Mutating a minibinder against an AMIN-like domain

The target was an AMIN-like domain-containing protein from Demequina sp. PMTSA13, or possibly one domain of it.

Target sequence: MTMRVARHDCFDRWVMEFTGSGPAPGWSVTPYGASTFLVDPSGEPLSPPLEGTASLDVAFGAWYDGTPLDQSAYAGPLVLRPGDTTEILEVRLISGFEGISHAAIGLAEPRPYKVAWLTDPVRLVIDVSTA

Starting binder, a 94-residue helical miniprotein: SKKLKKIVKKLIKLVKGSKDLVKAMEMSYKALVRLVKEGADEDTIRQAIDYFKFYAGIKGVSDEDVKEVFKDYYDLYKDELGIDSEFFEKLFNN

Structure prediction before any mutation:
């Protein structure tokens, strides 16, 4: 699986693209109005700190036959710092508890966002408003 | 402590014997206690609460059962926390 970030006219888009087929993985997206990001399960602050003044915690699990996702299945950089986006400053992929992965999205400020699950290929898409 | 052992036994049943999930939920609560004592902001405290809920959700534990265990841990740590249960219930429900 891979991830990418791109600037669009009215939003910044983050995408996690999954390989294979099957039912959608469990996922959640939780916004926070602080730059402090806790590493699970220890609850220790992420170091170095996530860039920005707000964050999204994107948690997702394994979805192929119940096998947990881990960073060994990921093909790409663990940290993205896009140079051309407005609100998404950093995305840091974190291996959490037992193959539950987190994408910590550092935001310049708290913003509305939309989440979409797409197919062909399977993608988790987050659009952060820049308007 | 005897109170902690009772909570852990209840939690083991709720998460279908997963000792790793019990440990993760316990660590999240200890982080919560630490953050409160350190004067962390409300959003950081809420993140620790959200991890507690997230781990229970992996085994499909009901919101009602998660809330009950959360209250059991509150009663265990309430003297150390120094805040009332109404504040925690507000954060838990948000």

The site combined target strand residues, including Y32, A59, I100 and H102, with loops carrying G33 to E44 and the F97–E98 pair. The binder faced it with helices 2 and 3. Nothing was measured at the bench: all structures and effects on binding were computed. Each mutant was made from, and compared with, the current lead, initially the starting binder.

1. Applied to the starting binder, R46M+Y51F+F54Q was predicted to be detrimental to binding. The mutant could not be placed reliably, so its contacts were unknown. In helix 3, R46 and Y51 had hydrogen-bonded to the target backbone at P31 and L38, and F54 had covered target A59 and I100. Methionine and phenylalanine side chains cannot donate such bonds, and glutamine is a polar substitute for an aromatic ring, so any of the three could have contributed.

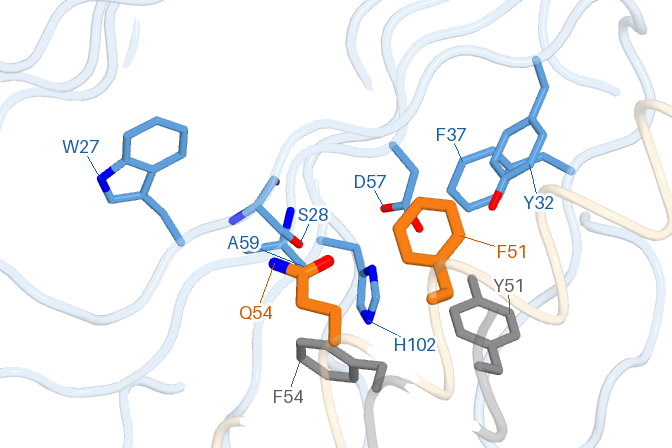
Y51F and F54Q laid onto the earlier pose near target Y32, F37, A59 and H102, with old side chains gray, new ones orange and target residues blue. In every panel, a dashed line is a polar contact in that particular model; the text goes by what most predictions agree on, which may be fewer bonds.

2. Carrying Y29F+Q47M+Y51K, the binder was expected to bind more readily, and this mutant became the current lead. In helix 3, K51 kept tyrosine's hydrogen bond to the backbone of target L38 and formed a salt bridge with target D40, while giving up contact with H102. M47 lost glutamine's backbone bond but lay against target Y32, T36, F37 and L38, a largely nonpolar patch suited to methionine. Position 29 made no lasting contact either way. The new charge pair was a plausible cause, though this mutant did not isolate it.

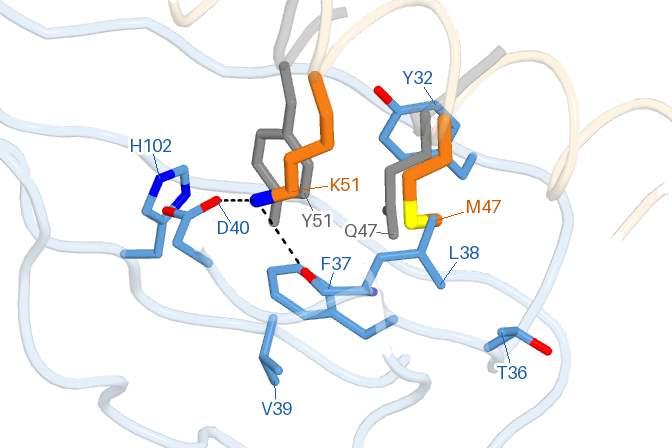
Y51K and Q47M with target Y32, T36, F37, L38 and D40.

3. For D20N, the predicted effect on binding was favorable, and the mutation was carried forward. The aspartate in binder helix 2 had sat close to target E98, placing like charges together. Asparagine, similar in size but neutral and able to donate a hydrogen bond, bonded to E98 and rested against it. The gain probably came from turning a repulsion into an attraction.

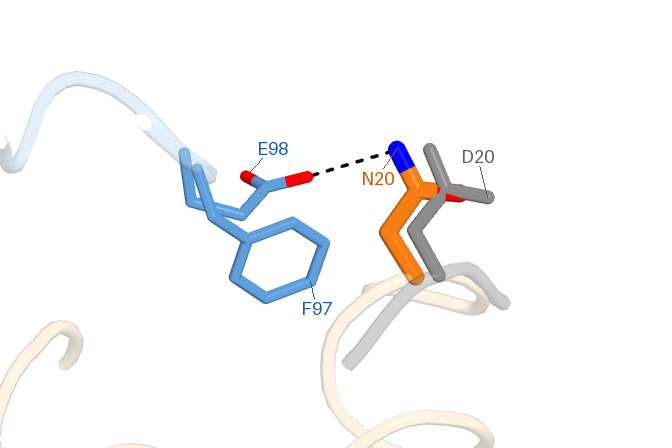
D20N beside target F97 and E98.

4. With S18H installed, the model predicted an inferior binder. S18, in a binder loop, had only grazed target E98, and histidine made no persistent contact. So small a difference at the interface did not explain the decline.

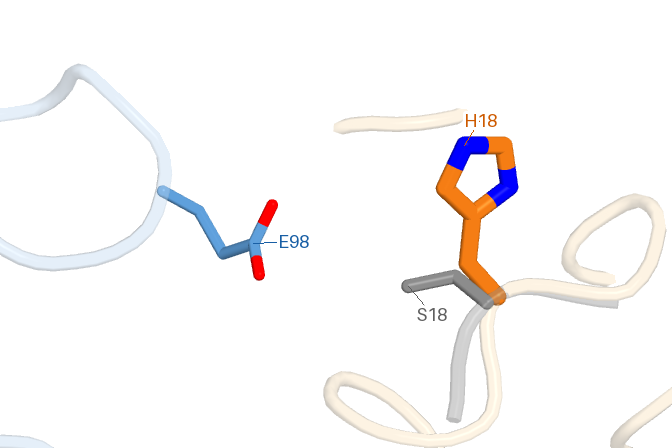
S18H near target E98.

5. The reversion K51Y moved predicted binding downward. Tyrosine kept the hydrogen bond to the backbone of target L38 and lay against L38, D40 and H102, but the salt bridge to D40 disappeared. Binder Y55 also lost its hydrogen bond to D40. This single mutation isolated the preference for lysine, and suggested that pairing with the target's carboxylate was worth more than a ring's broader contact.

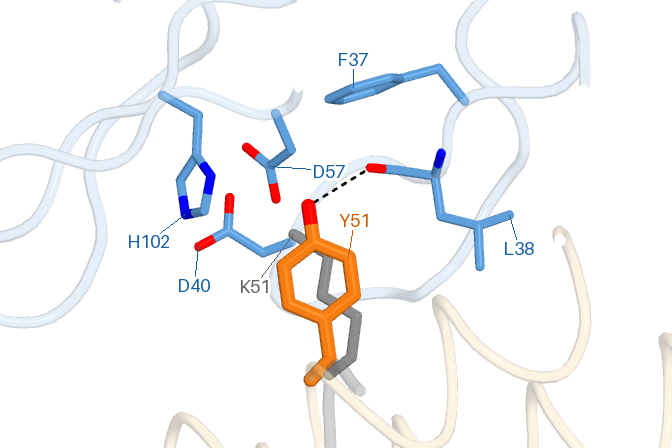
K51Y among target F37, L38, D40 and H102.

6. Applied to the current lead, S18H+F54T+E86S was predicted to harm binding. F54 had covered target A59, I100 and H102, whereas the much shorter threonine made no sustained contact. Neither H18 nor position 86, in binder helix 5, engaged the target. Uncovering the strand surface was a likely cost, but S18H had been unfavorable alone, so the blame could not be assigned.

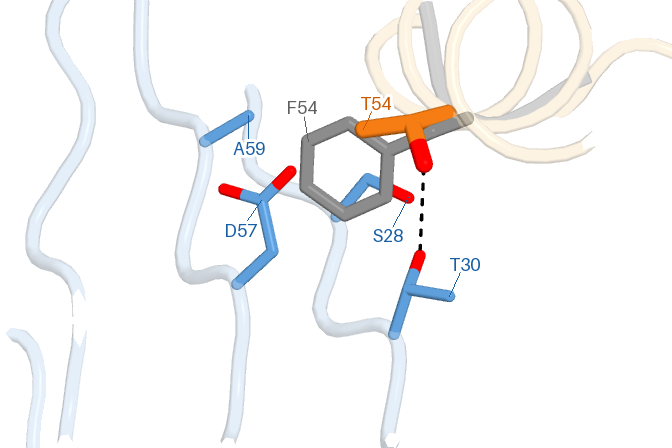
F54T near target S28, T30, D57 and A59, with the old binder laid onto the new pose.

7. Bearing S18H+K23E+L32M+T44V, the binder was expected to bind more readily, and all four mutations entered the current lead. V44, in helix 3, rested on target T36 as threonine had, with a methyl in place of the hydroxyl. H18 and the helix 2 residues E23 and M32 had no stable target contacts. Binder M47 even lost touch with target T36, and F54 with H102. The contacts did not account for the gain, and S18H, unfavorable alone, may simply have been a passenger.

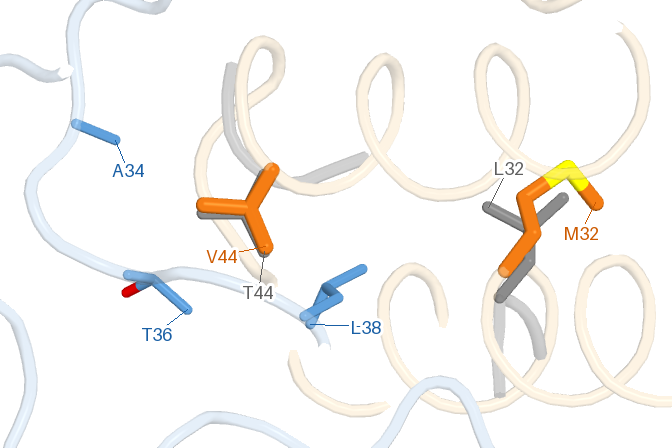
T44V and L32M with target A34, T36 and L38.

8. The computed effect of A31I+R34K+K51M+I58F on binding was strongly unfavorable. No trustworthy complex emerged. In helix 2, A31 had sat against target G43, while R34 had bonded to the G43 backbone and paired with target E44. In helix 3, methionine removed the charge that K51 offered target D40, and phenylalanine enlarged the residue resting on I100. Crowding and lost polar bonds were both possible causes.

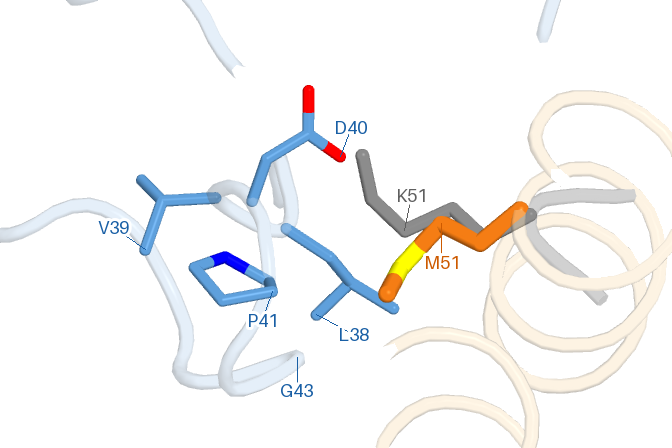
K51M laid onto the earlier pose beside target L38, V39, D40, P41 and G43.

9. With D72E installed, the model predicted a roughly equivalent binder, and the current lead was kept. Neither acid made a lasting target contact from binder helix 4. Adding a methylene while preserving the charge, away from the interface, presumably changed little.

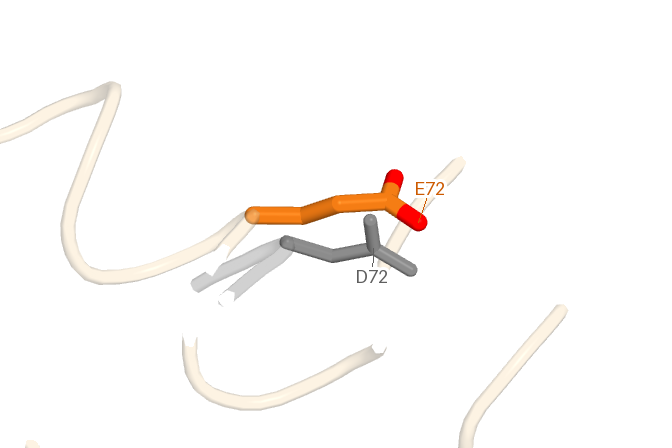
D72E, with no target residue close enough to be drawn.

10. For D41G+R46Y+D50Q, the predicted direction of binding was downward. Y46 and Q50 both lay against target Y32, but the hydrogen bonds from R46 to the target's P31 backbone and from D50 to Y32 were gone. Binder D41, in a loop, had only brushed target G33; in the mutant, G41 made no steady contact and binder D43 lost its bond to the G33 backbone. This strand edge seemed to favor hydrogen bonding over mere contact, although the mutations were not separated.

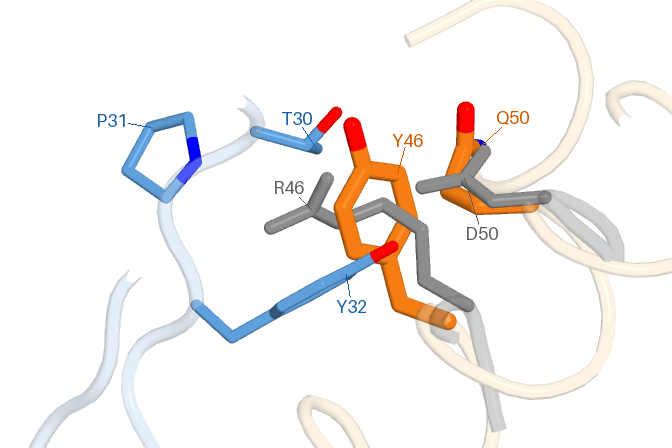
R46Y and D50Q against target T30, P31 and Y32.

11. In the current lead, E23K+M27K+R46K+M47Q was predicted to be detrimental to binding. K46 kept arginine's charge but lost the bond to the target's P31 backbone and scarcely reached Y32. In helix 2, K27 touched target S42 where methionine had touched P41, and position 23 stayed out of contact. Q47 retained its packing and bonded to the target backbone at T36 and L38. Those added bonds evidently did not offset the other changes, among which the loss of arginine's broad guanidinium group was one suspect.

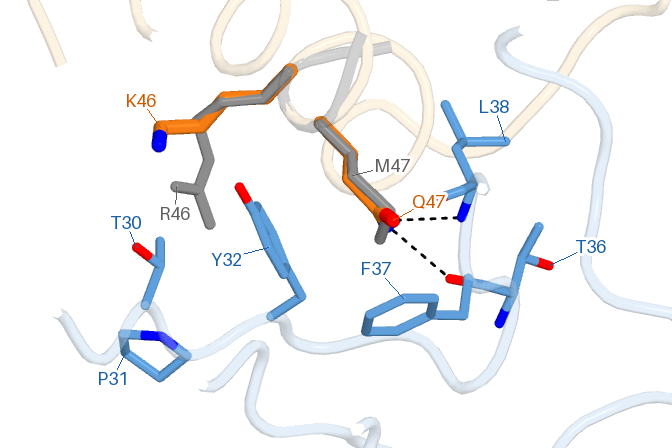
M47Q and R46K with target P31, Y32, T36, F37 and L38.

12. Given K51H, the binder was expected to bind less readily. Histidine lay against target L38 and D40, but made neither the backbone hydrogen bond nor the salt bridge. Being shorter than lysine and mostly uncharged at neutral pH, it probably could not serve both partners. Like tyrosine, it pointed to the value of a positive charge here.

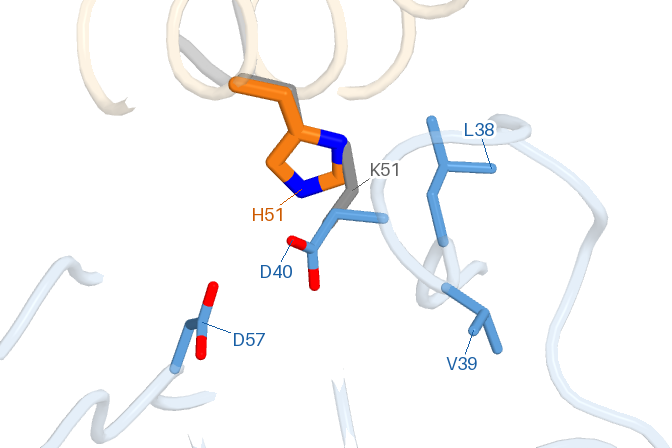
K51H beside target L38, V39, D40 and D57.

13. For K51Y+F54H+G57V, the modelled effect on binding was unfavorable. Y51 again kept the bond to the backbone of target L38 without a salt bridge to D40. H54 only skimmed target S28, D57, A59, I100 and H102, where phenylalanine had sat firmly on A59 and I100. Binder position 57, also in helix 3, remained out of contact. Since K51Y had been unfavorable alone, the cost of the more polar ring at 54 was uncertain.

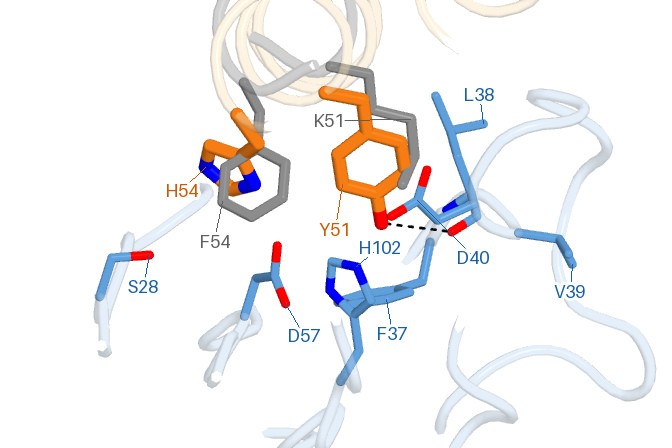
K51Y and F54H with target S28, L38, D40, D57 and H102.

14. With A31P+F54L+Y55M installed, the model predicted a far inferior binder. L54 kept contact with target I100 but not A59. M55 touched target F97 and I100, but lacked the hydroxyl that had bonded to D40. Binder P31 still met target G43, yet binder R34 lost its bond to that residue's backbone, perhaps because proline disturbed helix 2. A new salt bridge between binder K51 and target D57 did not rescue the mutant.

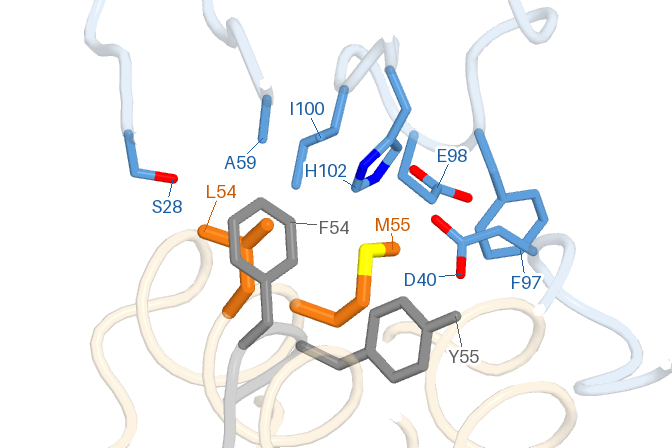
F54L and Y55M with target D40, A59, F97 and I100.

15. L21M+D43G+R46S+A48M sent predicted binding sharply downward. The model found no dependable placement. In the current lead, L21 had rested on target E98, D43 and R46 had bonded to the target backbone at G33 and P31, and A48 had just reached target L38. Glycine and serine probably could not maintain those bonds, while methionine at 48 may have crowded the loop.

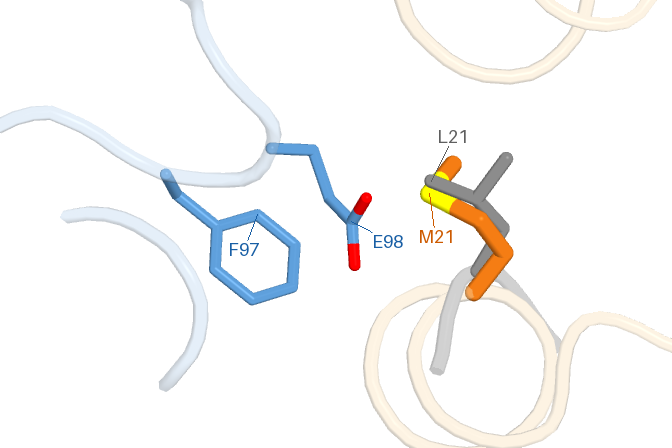
L21M near target F97 and E98.

16. Applied to the current lead, A31V+L35V+V44R was predicted to be highly detrimental to binding. The binding arrangement was left unresolved. Binder A31 had touched target G43, L35 in helix 2 had grazed target L38, and V44 had rested on target T36. A branched residue at 31 or a long, charged one at 44 might have obstructed this close approach, but neither was tested alone.

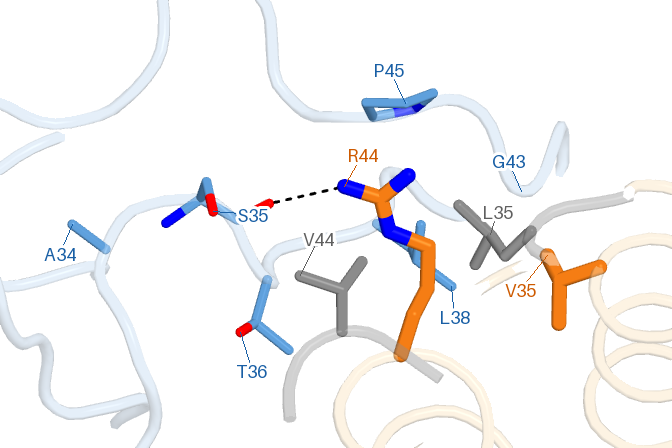
V44R and L35V near target A34, T36, L38 and G43.

17. Carrying A24E+V44Q+A48L+Y55W, the binder was expected to bind much less readily. It had no convincing position on the target. Every mutation added bulk where the current lead had met the target: A24 at F97, V44 at T36, A48 lightly at L38, and Y55 at D40 and F97. Glutamate also brought a negative charge toward the loop bearing target E98, and tryptophan removed the hydroxyl that had bonded to D40. Crowding, repulsion or the lost bond could each have mattered.

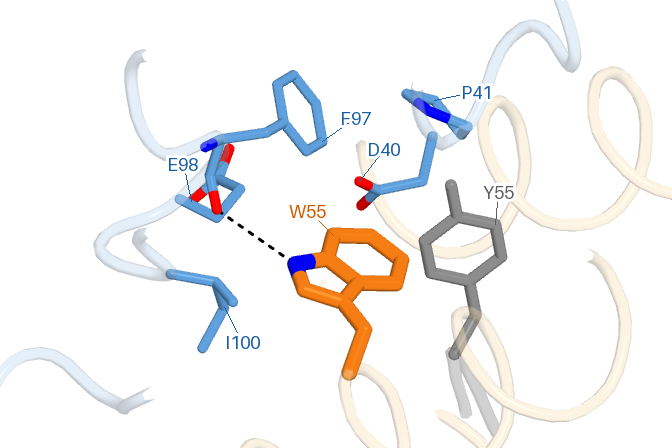
Y55W with target D40, P41, F97, E98 and I100.

18. The predicted effect of L21H+R34Y+D43Q+M47I on binding was strongly unfavorable. The new contacts could not be modelled reliably. Tyrosine removed the charge that binder R34 had paired with target E44, while histidine and glutamine replaced the residues touching target E98 and G33. Branched isoleucine may also have fitted target Y32, F37 and L38 less well than flexible methionine. The individual costs were unknown.

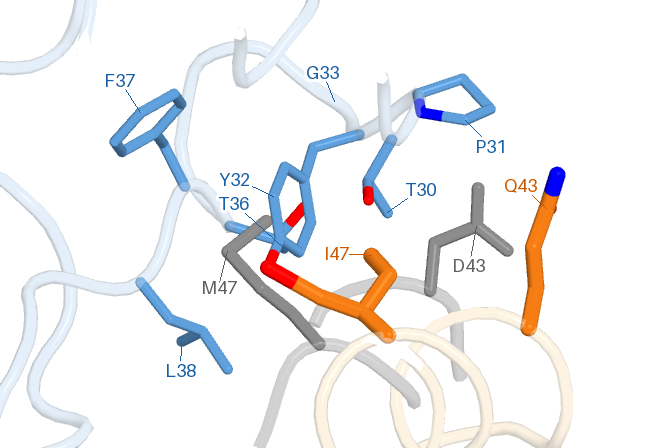
M47I and D43Q with target Y32, G33, F37 and L38.

The best design overall was mutant 7, which carried S18H+D20N+K23E+Y29F+L32M+T44V+Q47M+Y51K. It was predicted to bind far better than the starting binder, with a confidently modelled interface.

Final sequence: SKKLKKIVKKLIKLVKGHKNLVEAMEMSFKAMVRLVKEGADEDVIRMAIDKFKFYAGIKGVSDEDVKEVFKDYYDLYKDELGIDSEFFEKLFNN

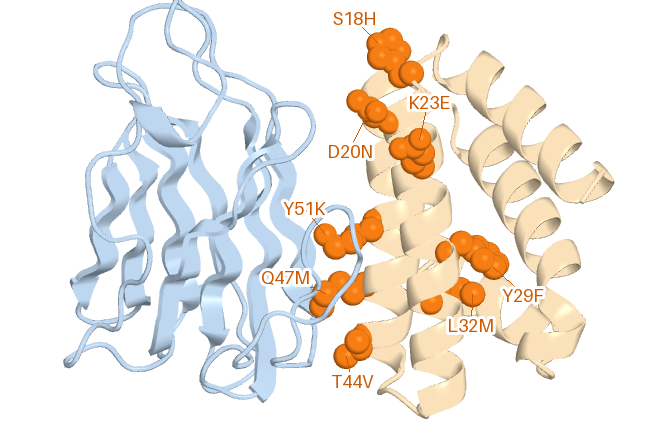
The final complex, with the target pale blue, the binder pale orange and side chains that differ from the start as orange spheres.

The predictions most clearly favored two choices beside the target's acidic loop residues, both isolated by single mutations. At binder position 51, lysine paired with target D40 and bonded to the L38 backbone, outperforming tyrosine and histidine. At position 20, neutral asparagine was preferred to aspartate beside target E98.

The remaining preferences were less certain, resting on combined mutations and the final contacts. The favored binder offered R34 to target G43 and E44, and Y55 to D40 and F97. It met the target's P31–G33 edge with hydrogen bonds from D43, R46 and D50. Its nonpolar contacts came from M47 on target Y32, F37 and L38, F54 on A59 and I100, I58 on I100, and M27 on P41. Compact side chains sat where the loops came close: binder A24 at target F97, A31 at G43, and V44 at T36.

On these predictions, a binder should avoid a negative charge beside target E98 and the loss of the positive charge at target D40. More tentatively, it should avoid extra bulk at positions 24, 31, 44 and 48, a smaller or more polar residue at 54, and replacements that give up the hydrogen bonds at 46 and 55.